# Interface mutants of an antibody Fv against a Pedobacter DUF1292 protein

The target is a DUF1292 domain-containing protein from Pedobacter.

Target sequence: MADLKTEFSVEFEGETIPVIITEVENDDDSIFIVDIPGQENFEIFLSEDDMWVTNDEVTADEDLIFLIGDKFESLQP

Starting Fv, with heavy (HC) and light (LC) chains each numbered sequentially: VH: QVQLVQSGAEVKKPGASVKVSCKAFGYTFTDYAIHWVRQAPGQGLEWVGWILIDSGRANYAQKFQGRVTMTRDTSISTAYMELSRLRSDDTAVYYCARYDFFYRRTDIWGQGTMVTVSS VL: DIQMTQSPSSVSASVGDRVTIACRASESIRNALNWYQQRPGKAPQLLIYAADNLQSGVPSRFSGSGSGTDFTLTINSLQPEDFATYYCQQIYHRPRTFGGGTKLEIK

This is the structural model for those sequences.
Amino acid sequence: MADLKTEFSVEFEGETIPVIITEVENDDDSIFIVDIPGQENFEIFLSEDDMWVTNDEVTADEDLIFLIGDKFESLQP
Amino acid sequence: QVQLVQSGAEVKKPGASVKVSCKAFGYTFTDYAIHWVRQAPGQGLEWVGWILIDSGRANYAQKFQGRVTMTRDTSISTAYMELSRLRSDDTAVYYCARYDFFYRRTDIWGQGTMVTVSS
Amino acid sequence: DIQMTQSPSSVSASVGDRVTIACRASESIRNALNWYQQRPGKAPQLLIYAADNLQSGVPSRFSGSGSGTDFTLTINSLQPEDFATYYCQQIYHRPRTFGGGTKLEIK
Repeated sequence: MADLKTEFSVEFEGETIPVIITEVENDDDSIFIVDIPGQENFEIFLSEDDMWVTNDEVTADEDLIFLIGDKFESLQP
Repeated sequence: QVQLVQSGAEVKKPGASVKVSCKAFGYTFTDYAIHWVRQAPGQGLEWVGWILIDSGRANYAQKFQGRVTMTRDTSISTAYMELSRLRSDDTAVYYCARYDFFYRRTDIWGQGTMVTVSS
Repeated sequence: DIQMTQSPSSVSASVGDRVTIACRASESIRNALNWYQQRPGKAPQLLIYAADNLQSGVPSRFSGSGSGTDFTLTINSLQPEDFATYYCQQIYHRPRTFGGGTKLEIK
């Protein structure tokens, strides 16, 4: 299965943050890997509360992760 | 002028539901989130939850999970909060407020909607 | 949940006084703290965002400081319209909890 990359930016805390999401597709699910400056890559997913979150230890703000996931969804076909 | 205008006061019996509306004026509704905050008579502010207007995704404080639903209709720039299985301690003024991710601030508040739950 | 502790719960002061209100978070929230003023019967109004940024249209006698867990709202030279209740709110994690409020009363 080929990985899919989506590139975009989000506006957060007065900055424009470049984002790359790599979608690693599997038979039954997808893994979304986020690449942003100043942070090692991390996985995001939709929680049971229907919010974009990560279980990884990150310095990225909760709102930033949510915006990233939300923007990513708006760009999907 | 930028403003949020809420629906009028409601009186409900225990066990009923209420749906409060919050109409946005003067800005691009889909660029922001709406927070819902309540204030019982004589008490402080309590965060109920929020909704991202563009996606329609919502998240709620745990104490309201299962009883609250936040929605929006982007065609009329209106957000909604519905609270079910009302009880007397849900009596409060319910506010909507615009949240701006760029500045991380809640800069515009609605006038509030009084919801009274009494037997 | 992040608990926000405001002190004092009330304060009496005179016009022209300087007042300081404290807000403490139960864990670090960096600078993700907002201050609000609420006059009786009115909706809250934003005063300060991101700990120390003055909201447009708010008089310069208001200022905020702090980061991490300890935050302060300062009102220099109180005016009659400043007698209200003040709330802090953290917006670092959900739920976006408020402090218990500080009622500022005329002496």

All structures and outcomes here come from computational prediction, and none has been measured in an experiment.

## CDR-H3 and CDR-L3 around target E13 and D61

HC R104E, in CDR-H3, is a large predicted loss against the starting design, which serves as the initial baseline. The arginine lies against target F12 and E13 and forms salt bridges with E13, D61 and D63, linking acidic residues that are far apart in sequence. With glutamate, the Fv cannot be placed reliably on the target, so there are no new contacts to interpret. A likely cause is that the mutation both removes the salt bridges and brings a negative charge into a cluster of carboxylates.

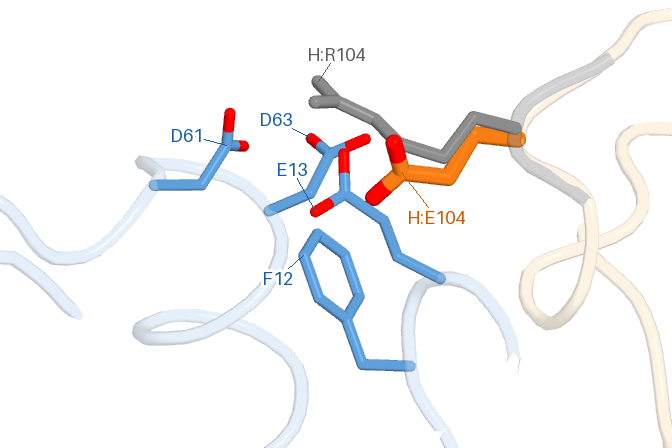
HC R104E overlaid on the baseline pose near target F12, E13, D61 and D63, with the old side chain in gray, the new one in orange and target residues in blue. Dashes in these pictures mark polar contacts in a single prediction; a bond that most other predictions lack is treated as absent in the text.

HC F101L, in the same loop, is predicted to be neutral, and the baseline keeps phenylalanine. The ring rests on the helical target residues D63 and L67, whereas leucine retains only L67. Elsewhere, LC R30 gains a hydrogen bond to the backbone of target T59, and HC F102 loses its backbone hydrogen bond with target G14. A fairly large aliphatic side chain appears able to supply much of the hydrophobic contact made by the ring.

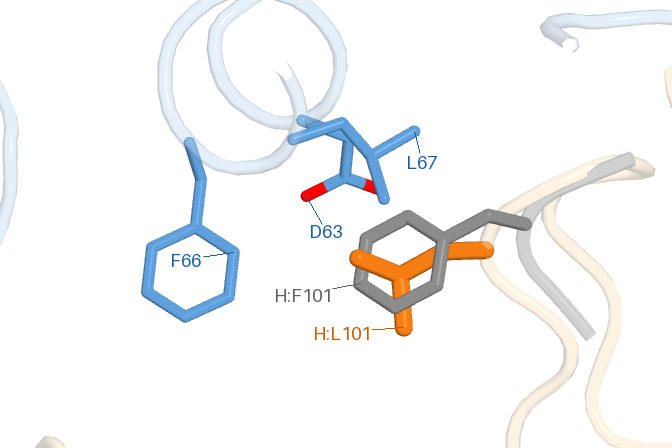
HC F101L with target D63, F66 and L67.

LC Y92K, in CDR-L3, is predicted to bind better. Tyrosine only grazes target D61 and E62, while lysine forms a salt bridge with D61. A flexible, positively charged side chain plausibly makes better use of this acidic surface than a marginally engaged ring. Other shifts may also contribute: HC F101 gains contact with target F12 and a backbone hydrogen bond with E13, although LC R96 loses its salt bridge to target E62. The mutant becomes the baseline.

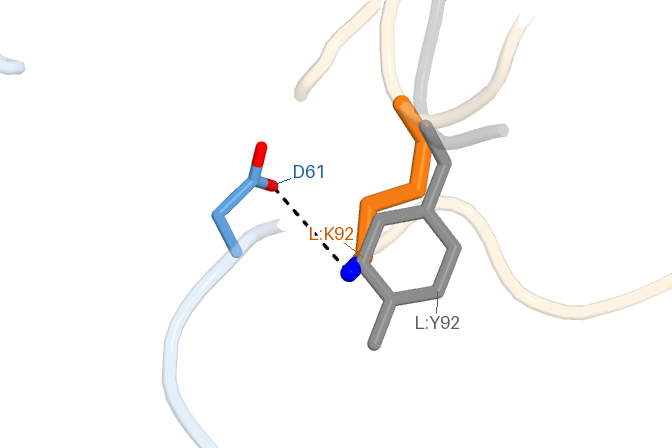
LC Y92K with target D61.

With HC R104Y, predicted binding is sharply reduced, and the mutation is set aside. The baseline arginine still pairs with target E13, D61 and D63, whereas the mutant yields no dependable model of the complex. Tyrosine offers bulk and a hydroxyl that can donate a hydrogen bond, but these apparently cannot replace a charged guanidinium group among the carboxylates.

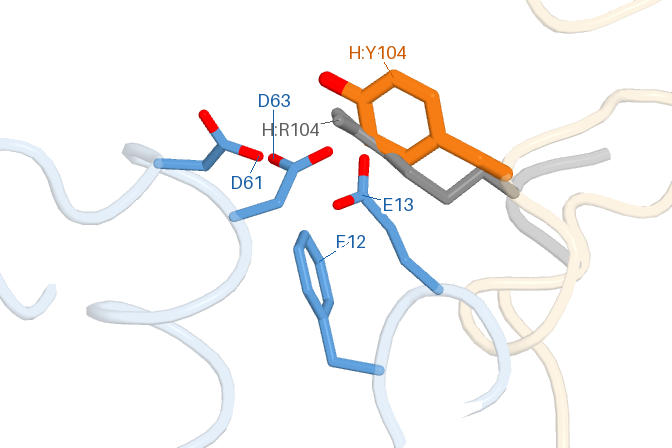
HC R104Y with target F12, E13, D61 and D63.

HC F101V comes out behind in the prediction, so phenylalanine stays. In this baseline, HC F101 touches target F12, D63 and L67 and makes a backbone hydrogen bond with E13. Of these, valine keeps only L67. Meanwhile HC W50 gains contact with target D63, and HC R57 exchanges its contact with target L46 for a salt bridge to D70. Leucine also touches only L67 yet is tolerated, which suggests that valine's shorter, β-branched shape fills the site less well, although the two are compared with different baselines.

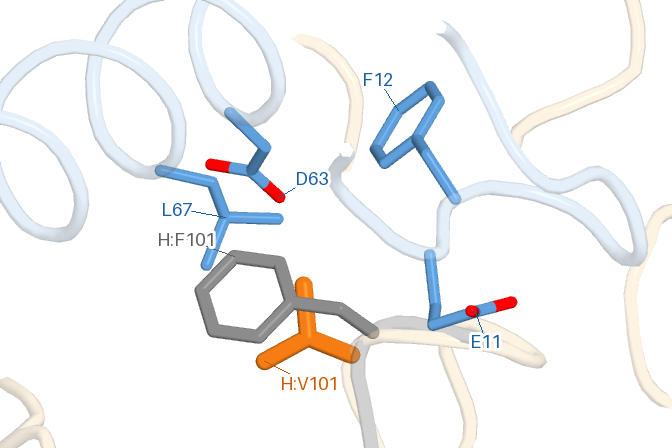
HC F101V with target E11, F12, D63 and L67.

At the neighboring position, HC F102S is predicted to be deleterious and is not retained. Phenylalanine lies across target E11, G14 and E15, with main-chain hydrogen bonds to E13 and G14. Serine still touches E11, adds a hydrogen bond to its backbone and preserves the bond to E13, but it gives up G14 and E15. The new polar contact seems a poor exchange for a broad ring, which can cover the backbone left accessible at a glycine.

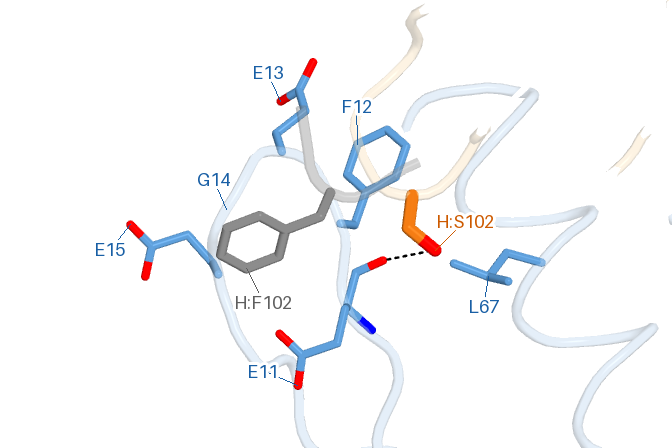
HC F102S with the target segment from E11 to E15.

## CDR-H2 along target D70, E73 and S74

HC D54Y, in CDR-H2, gives a predicted gain. Aspartate hydrogen-bonds to target S74 but sits close to the like-charged D70. Tyrosine removes that charge and settles against S74, so relief of repulsion and added packing may both help. Target D49 also acquires a hydrogen bond with HC N59 and a salt bridge with LC R94. The mutation is carried forward with LC Y92K.

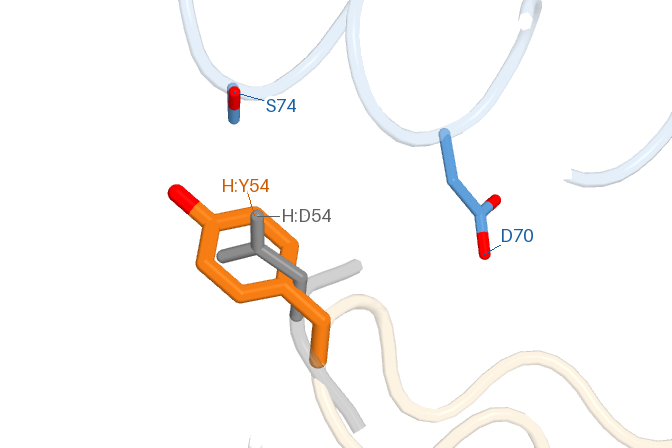
HC D54Y with target D70 and S74.

HC R57Y is predicted to bind far worse than this new baseline. Arginine lies against target L46 and D50 and forms salt bridges with D50 and E73. The tyrosine mutant has no trustworthy bound arrangement. A stiff, neutral ring presumably cannot serve a site flanked by acidic side chains, and arginine is kept.

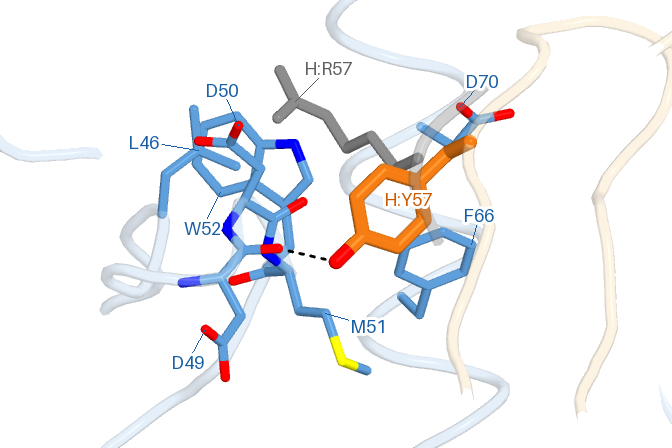
HC R57Y with nearby target residues, including L46, D50, W52 and D70.

## The CDR3 loops at target D61, E62 and D63

LC H93P, in CDR-L3, produces a large predicted loss and is dropped. Histidine and proline each make only glancing contact with target E62, so the local contacts do not explain the result. Farther away, HC W50 and HC L52 both lose target M51, and HC N59 loses its hydrogen bond to target D49, while HC R57 gains one to the backbone of target D50. Proline restricts the main chain and lacks an amide hydrogen, so it may alter the loop in a way that unsettles the adjacent HC surface.

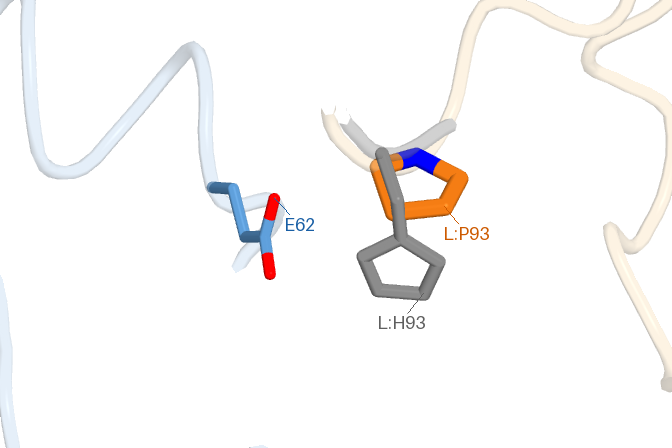
LC H93P with target E62.

HC R104N falls far behind the baseline in the prediction. In place of the complex in which arginine bridges target E13, D61 and D63, no reliable docking emerges. Asparagine is polar, but short and uncharged. Taken with glutamate and tyrosine, it suggests that this site depends on a positive charge delivered by a long side chain, and the arginine remains.

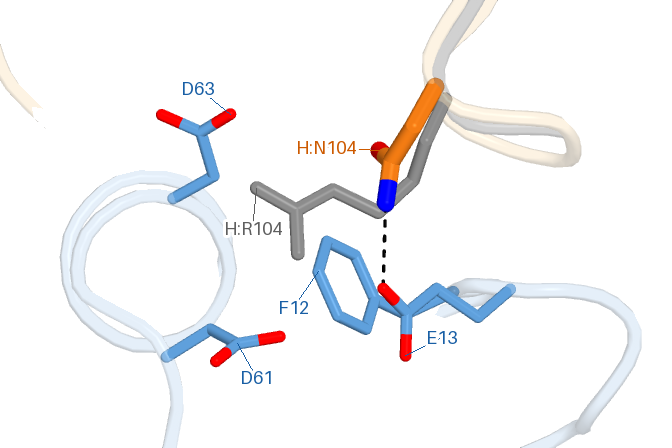
HC R104N with target F12, E13, D61 and D63.

## CDR-H2 around target L46, M51 and F66

Predicted binding is reduced by HC R57K, leaving the baseline as it is. Lysine preserves the salt bridges to target D50 and E73 but loses arginine's close packing with L46 and D50. The penalty is smaller than for tyrosine, consistent with charge doing part of the work here and the longer, flat-ended arginine adding a better fit.

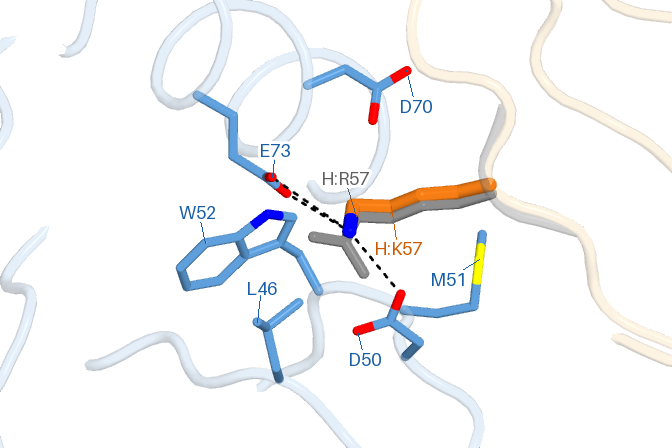
HC R57K with nearby target residues, including L46, D50 and E73.

HC L52V is predicted to bind worse, and leucine is retained. Leucine reaches target M51 and D70, whereas valine meets F66 instead. HC R57 and HC F101 also pick up target F66, and the arginine gains a hydrogen bond to the backbone of target D50. However, HC N59 loses its bond to target D49, and HC F101 loses target F12 and its backbone bond with E13. The shorter side chain may shift how the Fv sits, with the added contacts failing to offset those lost.

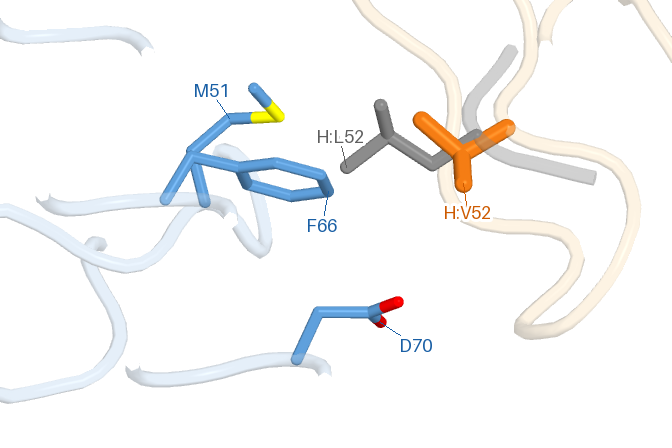
HC L52V with target M51, F66 and D70.

HC W50K is predicted to be strongly deleterious and is not adopted. Tryptophan covers target M51 and F66, a hydrophobic patch on an otherwise largely acidic surface. With lysine, the placement of the Fv becomes uncertain. Losing the broad indole and putting a charge against nonpolar side chains are both plausible costs, which the target's overall negative charge apparently does not repay.

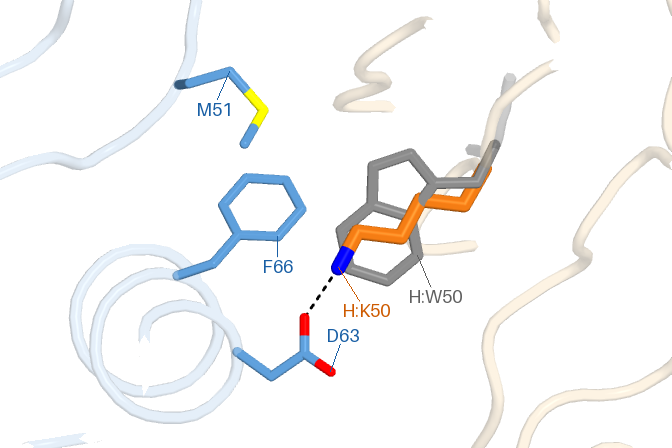
HC W50K with target M51, D63 and F66.

## The HC loops at target G14 and S74

HC F102Y, in CDR-H3, comes out ahead in the prediction. Tyrosine keeps the ring contacts with target E11 and G14 and the main-chain hydrogen bonds to E13 and G14, and it adds a further hydrogen bond to the G14 backbone. HC L52 loses contact with target M51. Unlike serine, tyrosine supplies a hydroxyl without sacrificing the ring, which probably accounts for their opposite outcomes. The mutation joins the baseline.

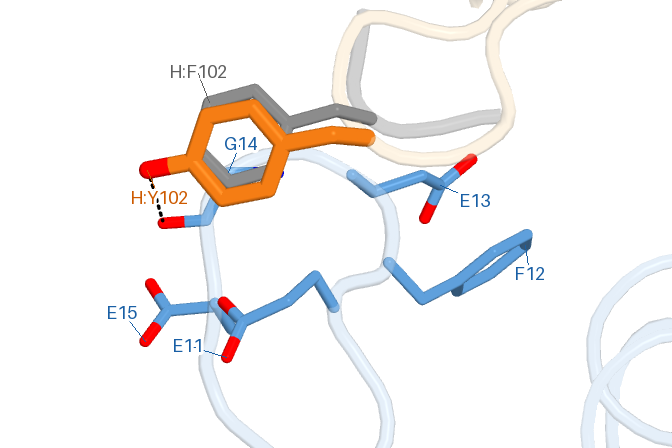
HC F102Y with the target segment from E11 to E15.

For HC Y54H, in CDR-H2, the result is a large predicted loss, and tyrosine stays. Both rings rest against target S74, so that contact does not explain the difference. HC S55 loses its backbone hydrogen bond to target D70, and HC F101 loses both target F12 and its backbone bond with E13. Since histidine also lacks aspartate's negative charge, tyrosine's advantage probably goes beyond relief of repulsion, perhaps because its larger ring seats the loop better.

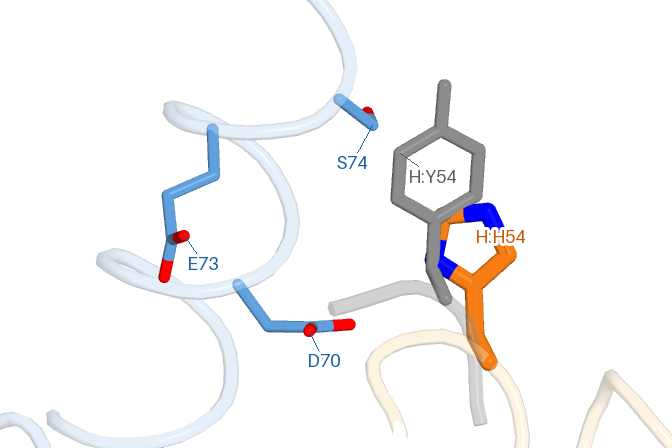
HC Y54H with target D70, E73 and S74.

## The interface as a whole

The best design of the series combines HC D54Y/F102Y with LC Y92K. It is predicted to bind far better than the starting design, and its interface is modelled with confidence.

Final Fv: VH: QVQLVQSGAEVKKPGASVKVSCKAFGYTFTDYAIHWVRQAPGQGLEWVGWILIYSGRANYAQKFQGRVTMTRDTSISTAYMELSRLRSDDTAVYYCARYDFYYRRTDIWGQGTMVTVSS VL: DIQMTQSPSSVSASVGDRVTIACRASESIRNALNWYQQRPGKAPQLLIYAADNLQSGVPSRFSGSGSGTDFTLTINSLQPEDFATYYCQQIKHRPRTFGGGTKLEIK

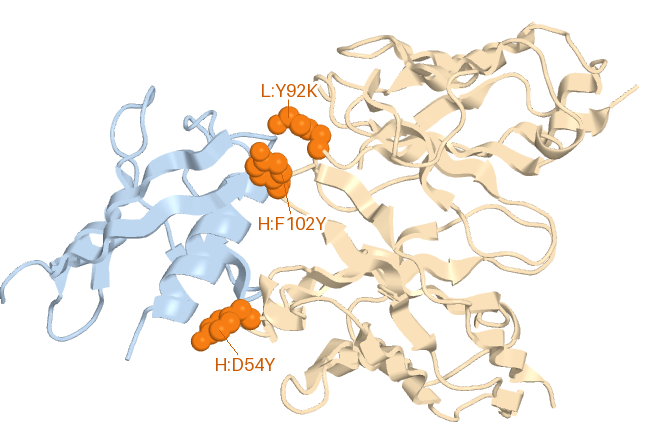
The final complex, with the target in pale blue, the Fv in pale orange and the side chains of HC D54Y/F102Y and LC Y92K as orange spheres.

The predictions favor long, positively charged side chains placed directly against the target's carboxylates. Arginine is preferred at HC 104, facing target E13, D61 and D63, and at HC 57, between target D50 and E73, where even lysine falls short. Lysine at LC 92 adds a salt bridge to target D61. LC R30, R94 and R96 also pair with acidic target residues in the final model, although no mutant tests them.

Around these charges, the predictions favor large aromatic or hydrophobic residues: tryptophan at HC 50 over target M51 and F66, phenylalanine or leucine at HC 101 against target L67, tyrosine at HC 102 along target E11 and G14, and tyrosine at HC 54 beside target S74. They disfavor acidic side chains near the target's own, lysine on the hydrophobic patch, valine at HC 52 or HC 101, serine at HC 102, histidine at HC 54 and proline at LC 93.